# Antibody Fv design against a Bacillus cereus group PqqD family protein

Target, a PqqD family protein: MIEKYQIASHLIMRENDAALFDSSTFQIMKFNPTGFNLLLYLQKKECSFDEYREFANAQGISEEDFSSFFKKCLNQGIILLSKE

Starting Fv, numbered sequentially along each chain: VH: EVQLQESGPSLVKPSQTLSLTCSVTGDSKSGDRWSWIRKFPGNKLEYMGYISGAGITFYHPSLKSRISITRDTSKNQHYLQLSSVTTEDTATYYCANGYGEYWGEGTLVTVSA VL: DIVLTQSPATLSVTPGDSVSLSCRASQSVGFFLHWYQQKSHESPRLLIKYDDLLESGIPSRFSGSGSGTDFTLSINSVETEDFGMYFCQQTYQLPYTFGGGTKLEIK

Predicted starting complex, target first:
Amino acid sequence: MIEKYQIASHLIMRENDAALFDSSTFQIMKFNPTGFNLLLYLQKKECSFDEYREFANAQGISEEDFSSFFKKCLNQGIILLSKE
Amino acid sequence: EVQLQESGPSLVKPSQTLSLTCSVTGDSKSGDRWSWIRKFPGNKLEYMGYISGAGITFYHPSLKSRISITRDTSKNQHYLQLSSVTTEDTATYYCANGYGEYWGEGTLVTVSA
Amino acid sequence: DIVLTQSPATLSVTPGDSVSLSCRASQSVGFFLHWYQQKSHESPRLLIKYDDLLESGIPSRFSGSGSGTDFTLSINSVETEDFGMYFCQQTYQLPYTFGGGTKLEIK
Repeated sequence: MIEKYQIASHLIMRENDAALFDSSTFQIMKFNPTGFNLLLYLQKKECSFDEYREFANAQGISEEDFSSFFKKCLNQGIILLSKE
Repeated sequence: EVQLQESGPSLVKPSQTLSLTCSVTGDSKSGDRWSWIRKFPGNKLEYMGYISGAGITFYHPSLKSRISITRDTSKNQHYLQLSSVTTEDTATYYCANGYGEYWGEGTLVTVSA
Repeated sequence: DIVLTQSPATLSVTPGDSVSLSCRASQSVGFFLHWYQQKSHESPRLLIKYDDLLESGIPSRFSGSGSGTDFTLSINSVETEDFGMYFCQQTYQLPYTFGGGTKLEIK
């Protein structure tokens, strides 16, 4: 049974300036366009790690850059295991 | 910060149901999974299963006919029931947050006649 | 089920030595591999998560490396409080599984 991941539900996507608003702390996190596009994809559908990696690779993101991005988001609580 | 504490009987007779409670304090992580893990004599660890904040459960296939994990959100407690126990179920039982980010103190349960 | 094989089963060292503990998975687990320490009469303690991320409060002498099927926990200059059991765990897929452990003991 493969695990799936989603964006933390208290984070609100702001497409206008590529940012996440944390509704629990009232803080704003800014992203570059590449990172924000990865988050937008995950916002629309929860993914397994492999599905998400394949999307990132199709966008031209290296395995190393994707792994670093994903681990950072897990560590910061931006990406979590799916709640369903 | 999360703190977990197991409670329940330390001795259970064969064929009975083992019942344990996990009491959780300091929780603020919505959607968290609450797990039961046991450690057998000889240092073998087994991930038994979880219940999620939404009430979704997973059970280890080898236990699926005997295990039940439930919760009482008003008490911030989770429960393990393991039916038809044998001496092979003797182990230290831990409740844990997520995959093992935080662990309770553990409680030794001995199954003996 | 994904089997994790830890080696060696026992590692006897003198404080100050640097050591490496191995965990090998029966199939790729990506970077979904975690390391725990368990001392006598204590609960397991998360040391390293997702292969190489040091858990808050864990000394920097601990580090993780590897990927896929081969993983290593390194301890640079072992201290007396480091003796005990070390377990790896995969969370790539359910059921989550643990390795059989490596006992780190004083020589």

All structures and outcomes here come from computational predictions of the interface, not from measurements.

## 1. Heavy-chain Ala54→Arg + light-chain Gln93→Ser

Heavy-chain Ala54 in CDR-H2 grazes target Lys83, and light-chain Gln93 in CDR-L3 rests against target Ile2. Where these mutations are made, predicted affinity climbs, and the variant becomes the running best.

Arg54 packs against Lys83 and Ser93 still reaches Ile2, while light-chain Leu53 leaves target Lys71. Arginine's long side chain may add useful surface despite the like charges, but neither mutation is tested alone.

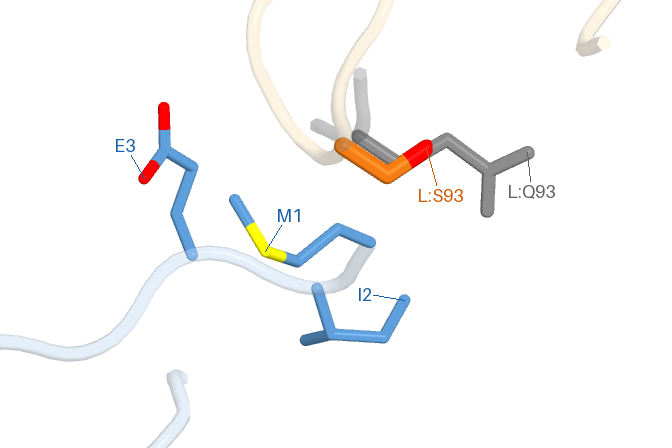
Light-chain Gln93→Ser beside target Met1, Ile2 and Glu3, with the old side chain gray, the new one orange and target residues blue. Only one of the repeated predictions is pictured each time, with dashes for its possible hydrogen bonds; the text goes by what most predictions agree on, which may be fewer bonds.

## 2. Light-chain Leu53→Ser + Leu94→Tyr

Leu53 in CDR-L2 lies against target Asn75. Leu94 in CDR-L3 packs on target Met1 and Glu3 and shares a backbone hydrogen bond with Met1. This variant is predicted to lose affinity.

Ser53 hydrogen-bonds to Asn75, but light-chain Lys49 stops doing so. Tyr94 keeps the packing without the backbone bond. The lost bonds may outweigh the gains, which include new heavy-chain contacts with target Ser82 and Lys83.

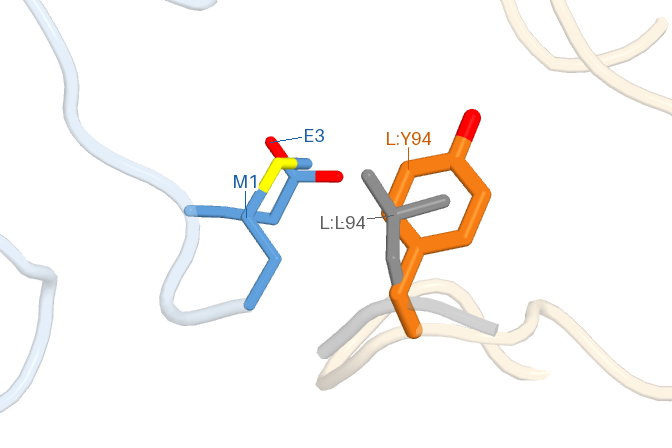
Light-chain Leu94→Tyr beside target Met1 and Glu3.

## 3. Light-chain Tyr50→Arg + Asp52→Leu

In CDR-L2, Tyr50 covers target Leu74 and Asp52 forms a salt bridge with target Lys71, both on one helix. Predicted binding with this pair worsens sharply.

The model cannot place the variant reliably. Removing an acid and adding a base near Lys71, while taking a ring away from Leu74, probably mismatches this helix, though either mutation could dominate.

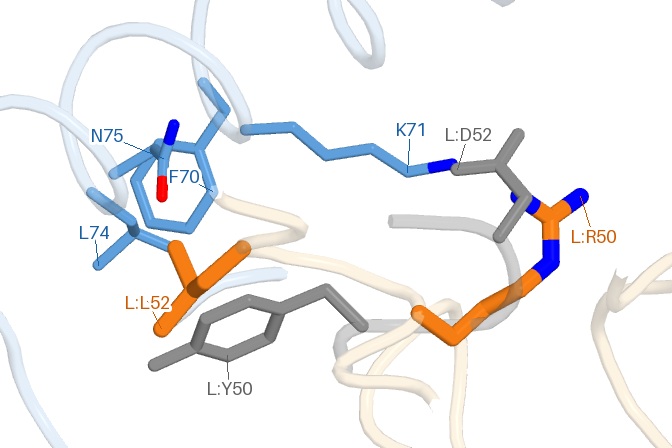
Light-chain Tyr50→Arg + Asp52→Leu laid onto the earlier design's pose, with target Phe70, Lys71, Leu74 and Asn75.

## 4. Heavy-chain Arg33→Thr + light-chain Ser93→Trp

Heavy-chain Arg33 in CDR-H1 forms a salt bridge with target Glu3 and packs on target Leu81. Light-chain Ser93 touches target Ile2. With both replaced, computed affinity falls steeply.

No dependable complex emerges. Threonine lacks the charge and reach to pair with Glu3, and tryptophan may crowd the target's N-terminus; their effects cannot be separated.

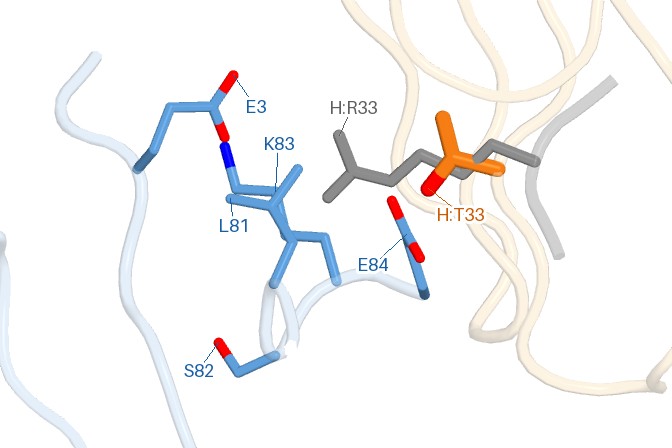
Heavy-chain Arg33→Thr with target Glu3, Leu81, Ser82, Lys83 and Glu84.

## 5. Light-chain Leu53→Arg

Leu53 rests on target Asn75 in the running best. The arginine variant is expected to lose affinity.

Arg53 packs against target Lys71 instead, bringing positive charges together. Repulsion is a likely cost, and since the serine variant also fares worse, leucine's nonpolar packing may matter too.

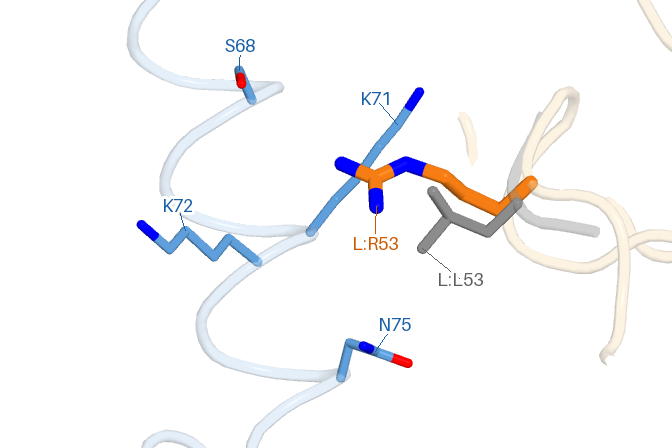
Light-chain Leu53→Arg with target Ser68, Lys71, Lys72 and Asn75.

## 6. Heavy-chain Ile56→Ser + Phe58→Tyr

In the running best these CDR-H2 residues make only glancing contact, Ile56 with target Lys83 and Phe58 with target Met1. Predicted binding holds, and the pair is not carried forward.

Ser56 hydrogen-bonds to the Lys83 backbone and Tyr58 packs on Met1. The contacts look favorable and do not explain the lack of gain.

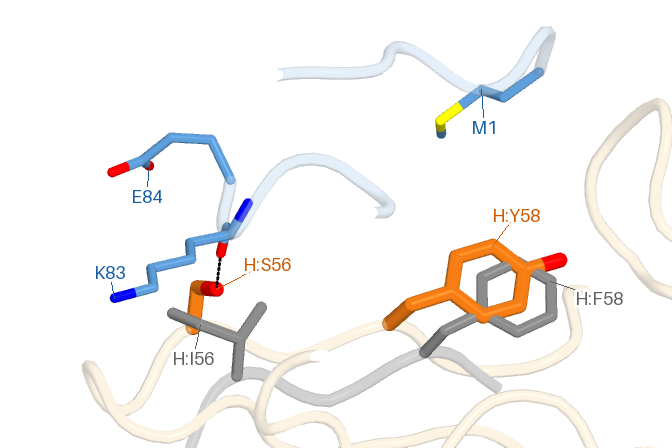
Heavy-chain Ile56→Ser + Phe58→Tyr with target Met1, Lys83 and Glu84.

## 7. Light-chain Leu94→Ile

Leu94 sits against target Met1 and Glu3, with its backbone bonded to Met1. Where isoleucine takes its place, modelled affinity drops.

Ile94 keeps all these contacts. Heavy-chain Arg33 also gains a bond to the target Ser82 backbone, and light-chain Tyr50 and Leu53 reach target Lys71. Nothing here accounts for the loss, though branching nearer the backbone may fit less well.

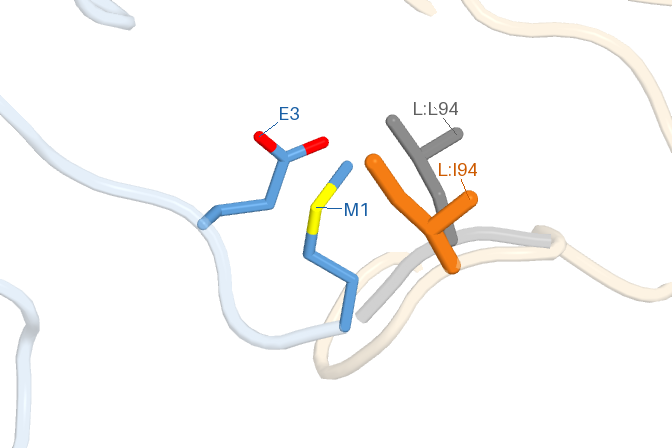
Light-chain Leu94→Ile beside target Met1 and Glu3.

## 8. Light-chain Phe32→Arg + Tyr96→Thr

Phe32 in CDR-L1 nestles among target Tyr5, Phe49 and Phe70. Tyr96 in CDR-L3 packs on target Glu3 and hydrogen-bonds to it. This variant is predicted to lose a great deal of affinity.

Its position on the target is uncertain. Arginine would put a charge into an aromatic cluster, and threonine is probably too short to reach Glu3. Either could be responsible.

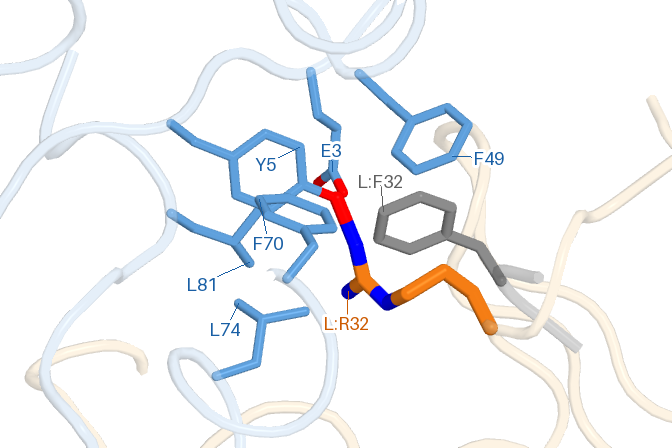
Light-chain Phe32→Arg with target Glu3, Tyr5, Phe49, Phe70, Leu74 and Leu81.

## 9. Light-chain Leu94→Phe

This mutation puts a ring where Leu94 meets target Met1 and Glu3. Computed binding worsens.

Phe94 keeps the backbone bond and packing with Met1 but loses Glu3. Heavy-chain Arg33 and Ser52 gain backbone contacts with target Ser82 and Lys83, respectively. With the tyrosine and isoleucine variants also behind, the site seems to prefer leucine's particular shape.

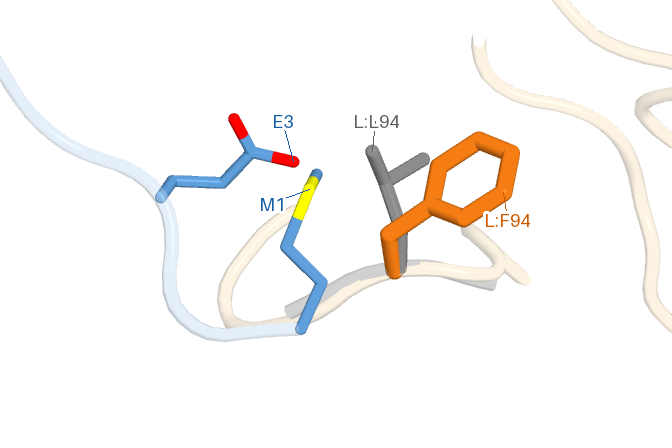
Light-chain Leu94→Phe beside target Met1 and Glu3.

## 10. Heavy-chain Gly31→Asn + light-chain Gly30→Phe

Heavy-chain Gly31 in CDR-H1 has no steady target contact, and light-chain Gly30 in CDR-L1 just brushes target Phe49. Where both gain side chains, predicted affinity climbs, giving a new running best.

Phe30 packs against target Phe49 and Arg53, while Asn31 still makes no steady contact. Light-chain Tyr50 picks up target Lys71, and light-chain Tyr92 and Ser93 leave target Ile2. A ring covering more of the helix is a plausible source of the gain, but Asn31 could contribute indirectly.

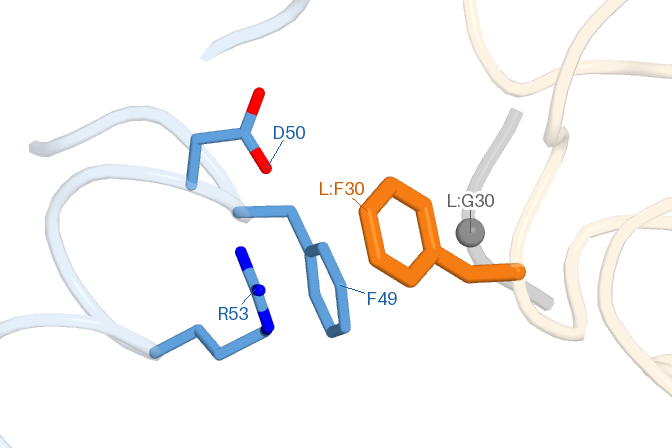
Light-chain Gly30→Phe with target Phe49, Asp50 and Arg53.

## 11. Light-chain Phe32→Tyr

This adds only a hydroxyl to the ring that contacts target Tyr5, Phe49 and Phe70. The variant is expected to lose much of its affinity.

The model finds no reliable binding arrangement. The aromatic cluster probably has neither room nor a partner for a polar group, which would also fit the arginine variant at this position.

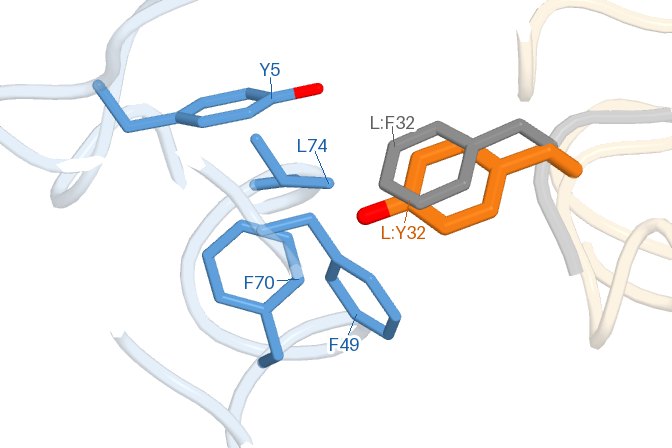
Light-chain Phe32→Tyr with target Tyr5, Phe49, Phe70 and Leu74.

## 12. Light-chain Tyr92→Gln + Leu94→Phe

Tyr92 in CDR-L3 hydrogen-bonds to target Asp50, and Leu94 now only packs on target Met1 and Glu3. Predicted binding with this pair worsens.

Gln92 loses Asp50 and merely skims target Ile2 and Glu3. Phe94 bonds to the Met1 backbone but again loses Glu3. At target Lys71, light-chain Asp51 gains a salt bridge as Tyr50 lets go. Since Phe94 is unfavorable alone in variant 9, the cost of Gln92 remains unclear.

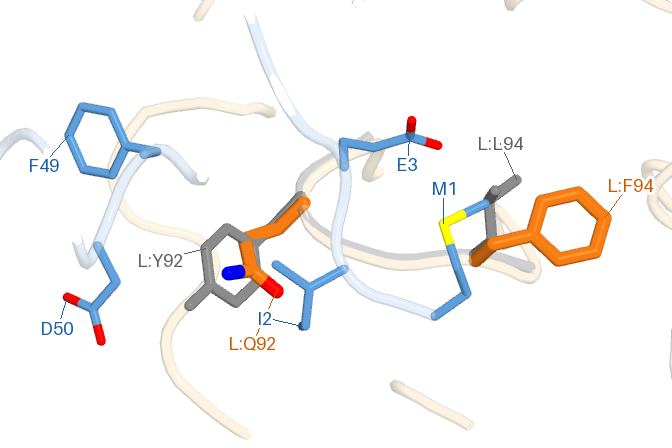
Light-chain Tyr92→Gln + Leu94→Phe with target Met1, Ile2, Glu3, Phe49 and Asp50.

## 13. Light-chain Phe30→Tyr

Phe30 lies across target Phe49 and Arg53. Where tyrosine replaces it, modelled affinity is preserved, and the running best keeps phenylalanine.

Tyr30 retains both contacts and adds a hydrogen bond to Arg53. The ring probably does most of the work, with the new bond worth little more than the bonds to water it replaces.

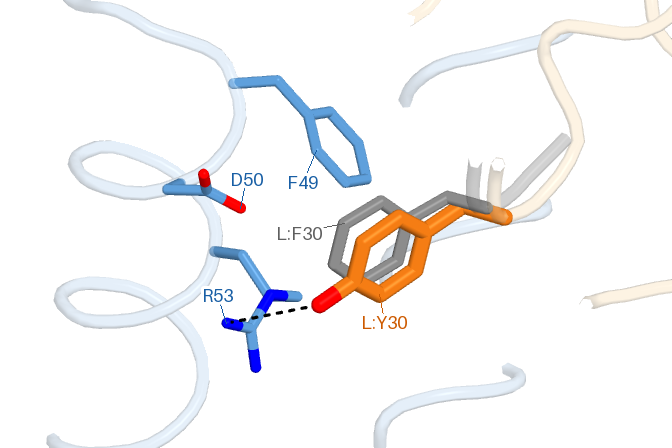
Light-chain Phe30→Tyr with target Phe49, Asp50 and Arg53.

## 14. Heavy-chain Ile56→Ser

Ile56 now packs against Glu84, the last target residue. The serine variant is predicted to gain affinity and becomes the running best.

Ser56 hydrogen-bonds to the Glu84 backbone, suggesting that a small hydroxyl suits this charged tail better than a hydrocarbon. Variant 6 includes the same mutation without a gain, perhaps because of its Tyr58 or its earlier background.

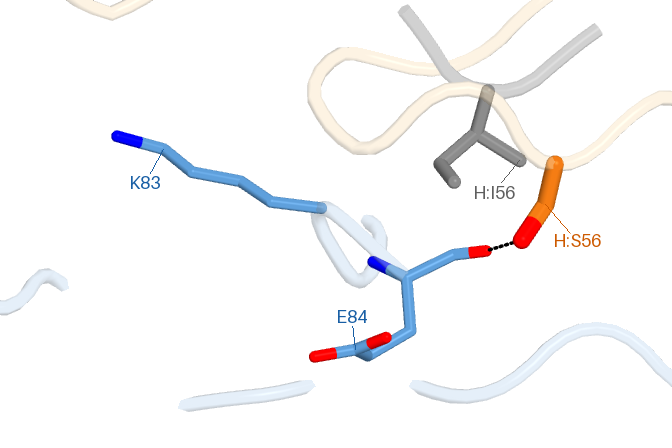
Heavy-chain Ile56→Ser beside target Lys83 and Glu84.

## 15. Heavy-chain Asp32→Thr

Asp32 in CDR-H1 is only just in contact with target Lys83. Computed binding with threonine worsens.

Thr32 packs against Lys83 but carries no charge. The aspartate may attract the lysine even without a salt bridge, and closer packing apparently does not compensate.

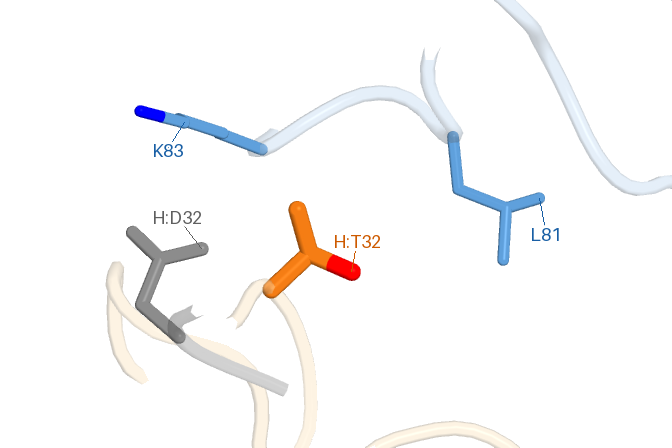
Heavy-chain Asp32→Thr beside target Leu81 and Lys83.

## 16. Light-chain Tyr50→Trp

Tyr50 packs on target Lys71 and Leu74. Where tryptophan is substituted, predicted affinity is preserved, and tyrosine stays.

Trp50 keeps both contacts and extends to target Asn75, while heavy-chain Arg33 gains a bond to the target Ser82 backbone. This helix face seems to accept a larger ring without rewarding it.

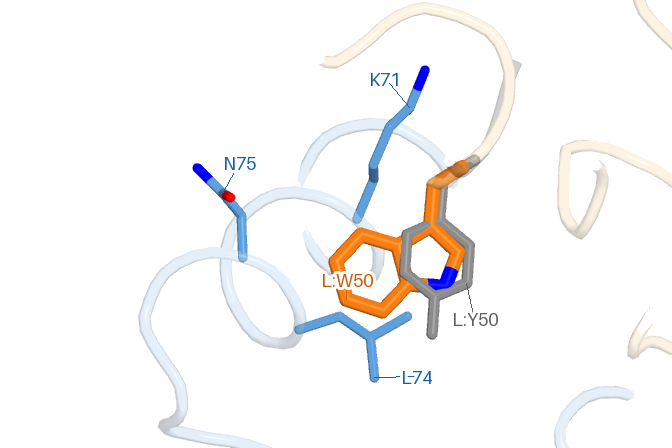
Light-chain Tyr50→Trp with target Lys71, Leu74 and Asn75.

## The final design

Variant 14 is the overall best, with a confidently modelled interface and far stronger predicted binding than the start. It carries heavy-chain Gly31→Asn + Ala54→Arg + Ile56→Ser and light-chain Gly30→Phe + Gln93→Ser.

Final sequence: VH: EVQLQESGPSLVKPSQTLSLTCSVTGDSKSNDRWSWIRKFPGNKLEYMGYISGRGSTFYHPSLKSRISITRDTSKNQHYLQLSSVTTEDTATYYCANGYGEYWGEGTLVTVSA VL: DIVLTQSPATLSVTPGDSVSLSCRASQSVFFFLHWYQQKSHESPRLLIKYDDLLESGIPSRFSGSGSGTDFTLSINSVETEDFGMYFCQQTYSLPYTFGGGTKLEIK

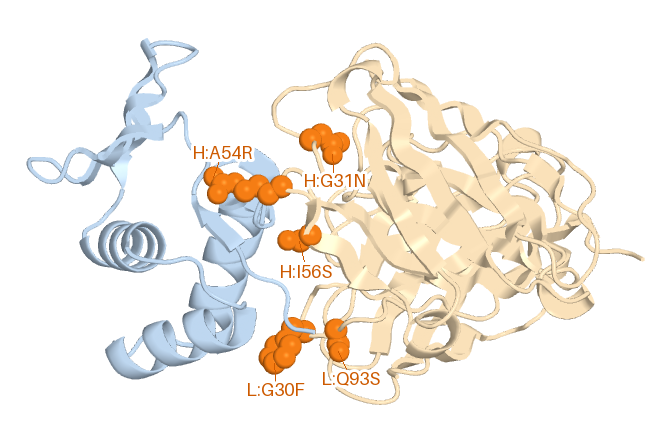
The final complex, with the target pale blue, the binder pale orange and side chains that differ from the start as orange spheres.

## What the target wants

The predictions favor aromatic light-chain residues against the target's helices. Phe31 and Phe32 cover the patch around target Phe49 and Phe70, and position 32 appears to need phenylalanine specifically. Either phenylalanine or tyrosine serves at light-chain 30, and tyrosine or tryptophan at 50. Light-chain Asp52 pairs with target Lys71, Leu53 rests on target Asn75, and Tyr92 bonds to target Asp50.

At the target's N-terminus, the favored designs hold Glu3 with heavy-chain Arg33 and light-chain Tyr96, while light-chain Leu94 packs on Glu3 and Met1. The evidence for Arg33, Asp52, Tyr92 and Tyr96 comes only from contacts and paired mutations. At the C-terminus, heavy-chain Ser52, Arg54, Ser56 and Tyr99 hydrogen-bond to the target backbone, and an acid is favored at heavy-chain 32, near target Lys83.

The predictions argue against polar groups at light-chain 32, added positive charge near target Lys71, aromatic or β-branched replacements for light-chain Leu94, and stripping Glu3 of its partners.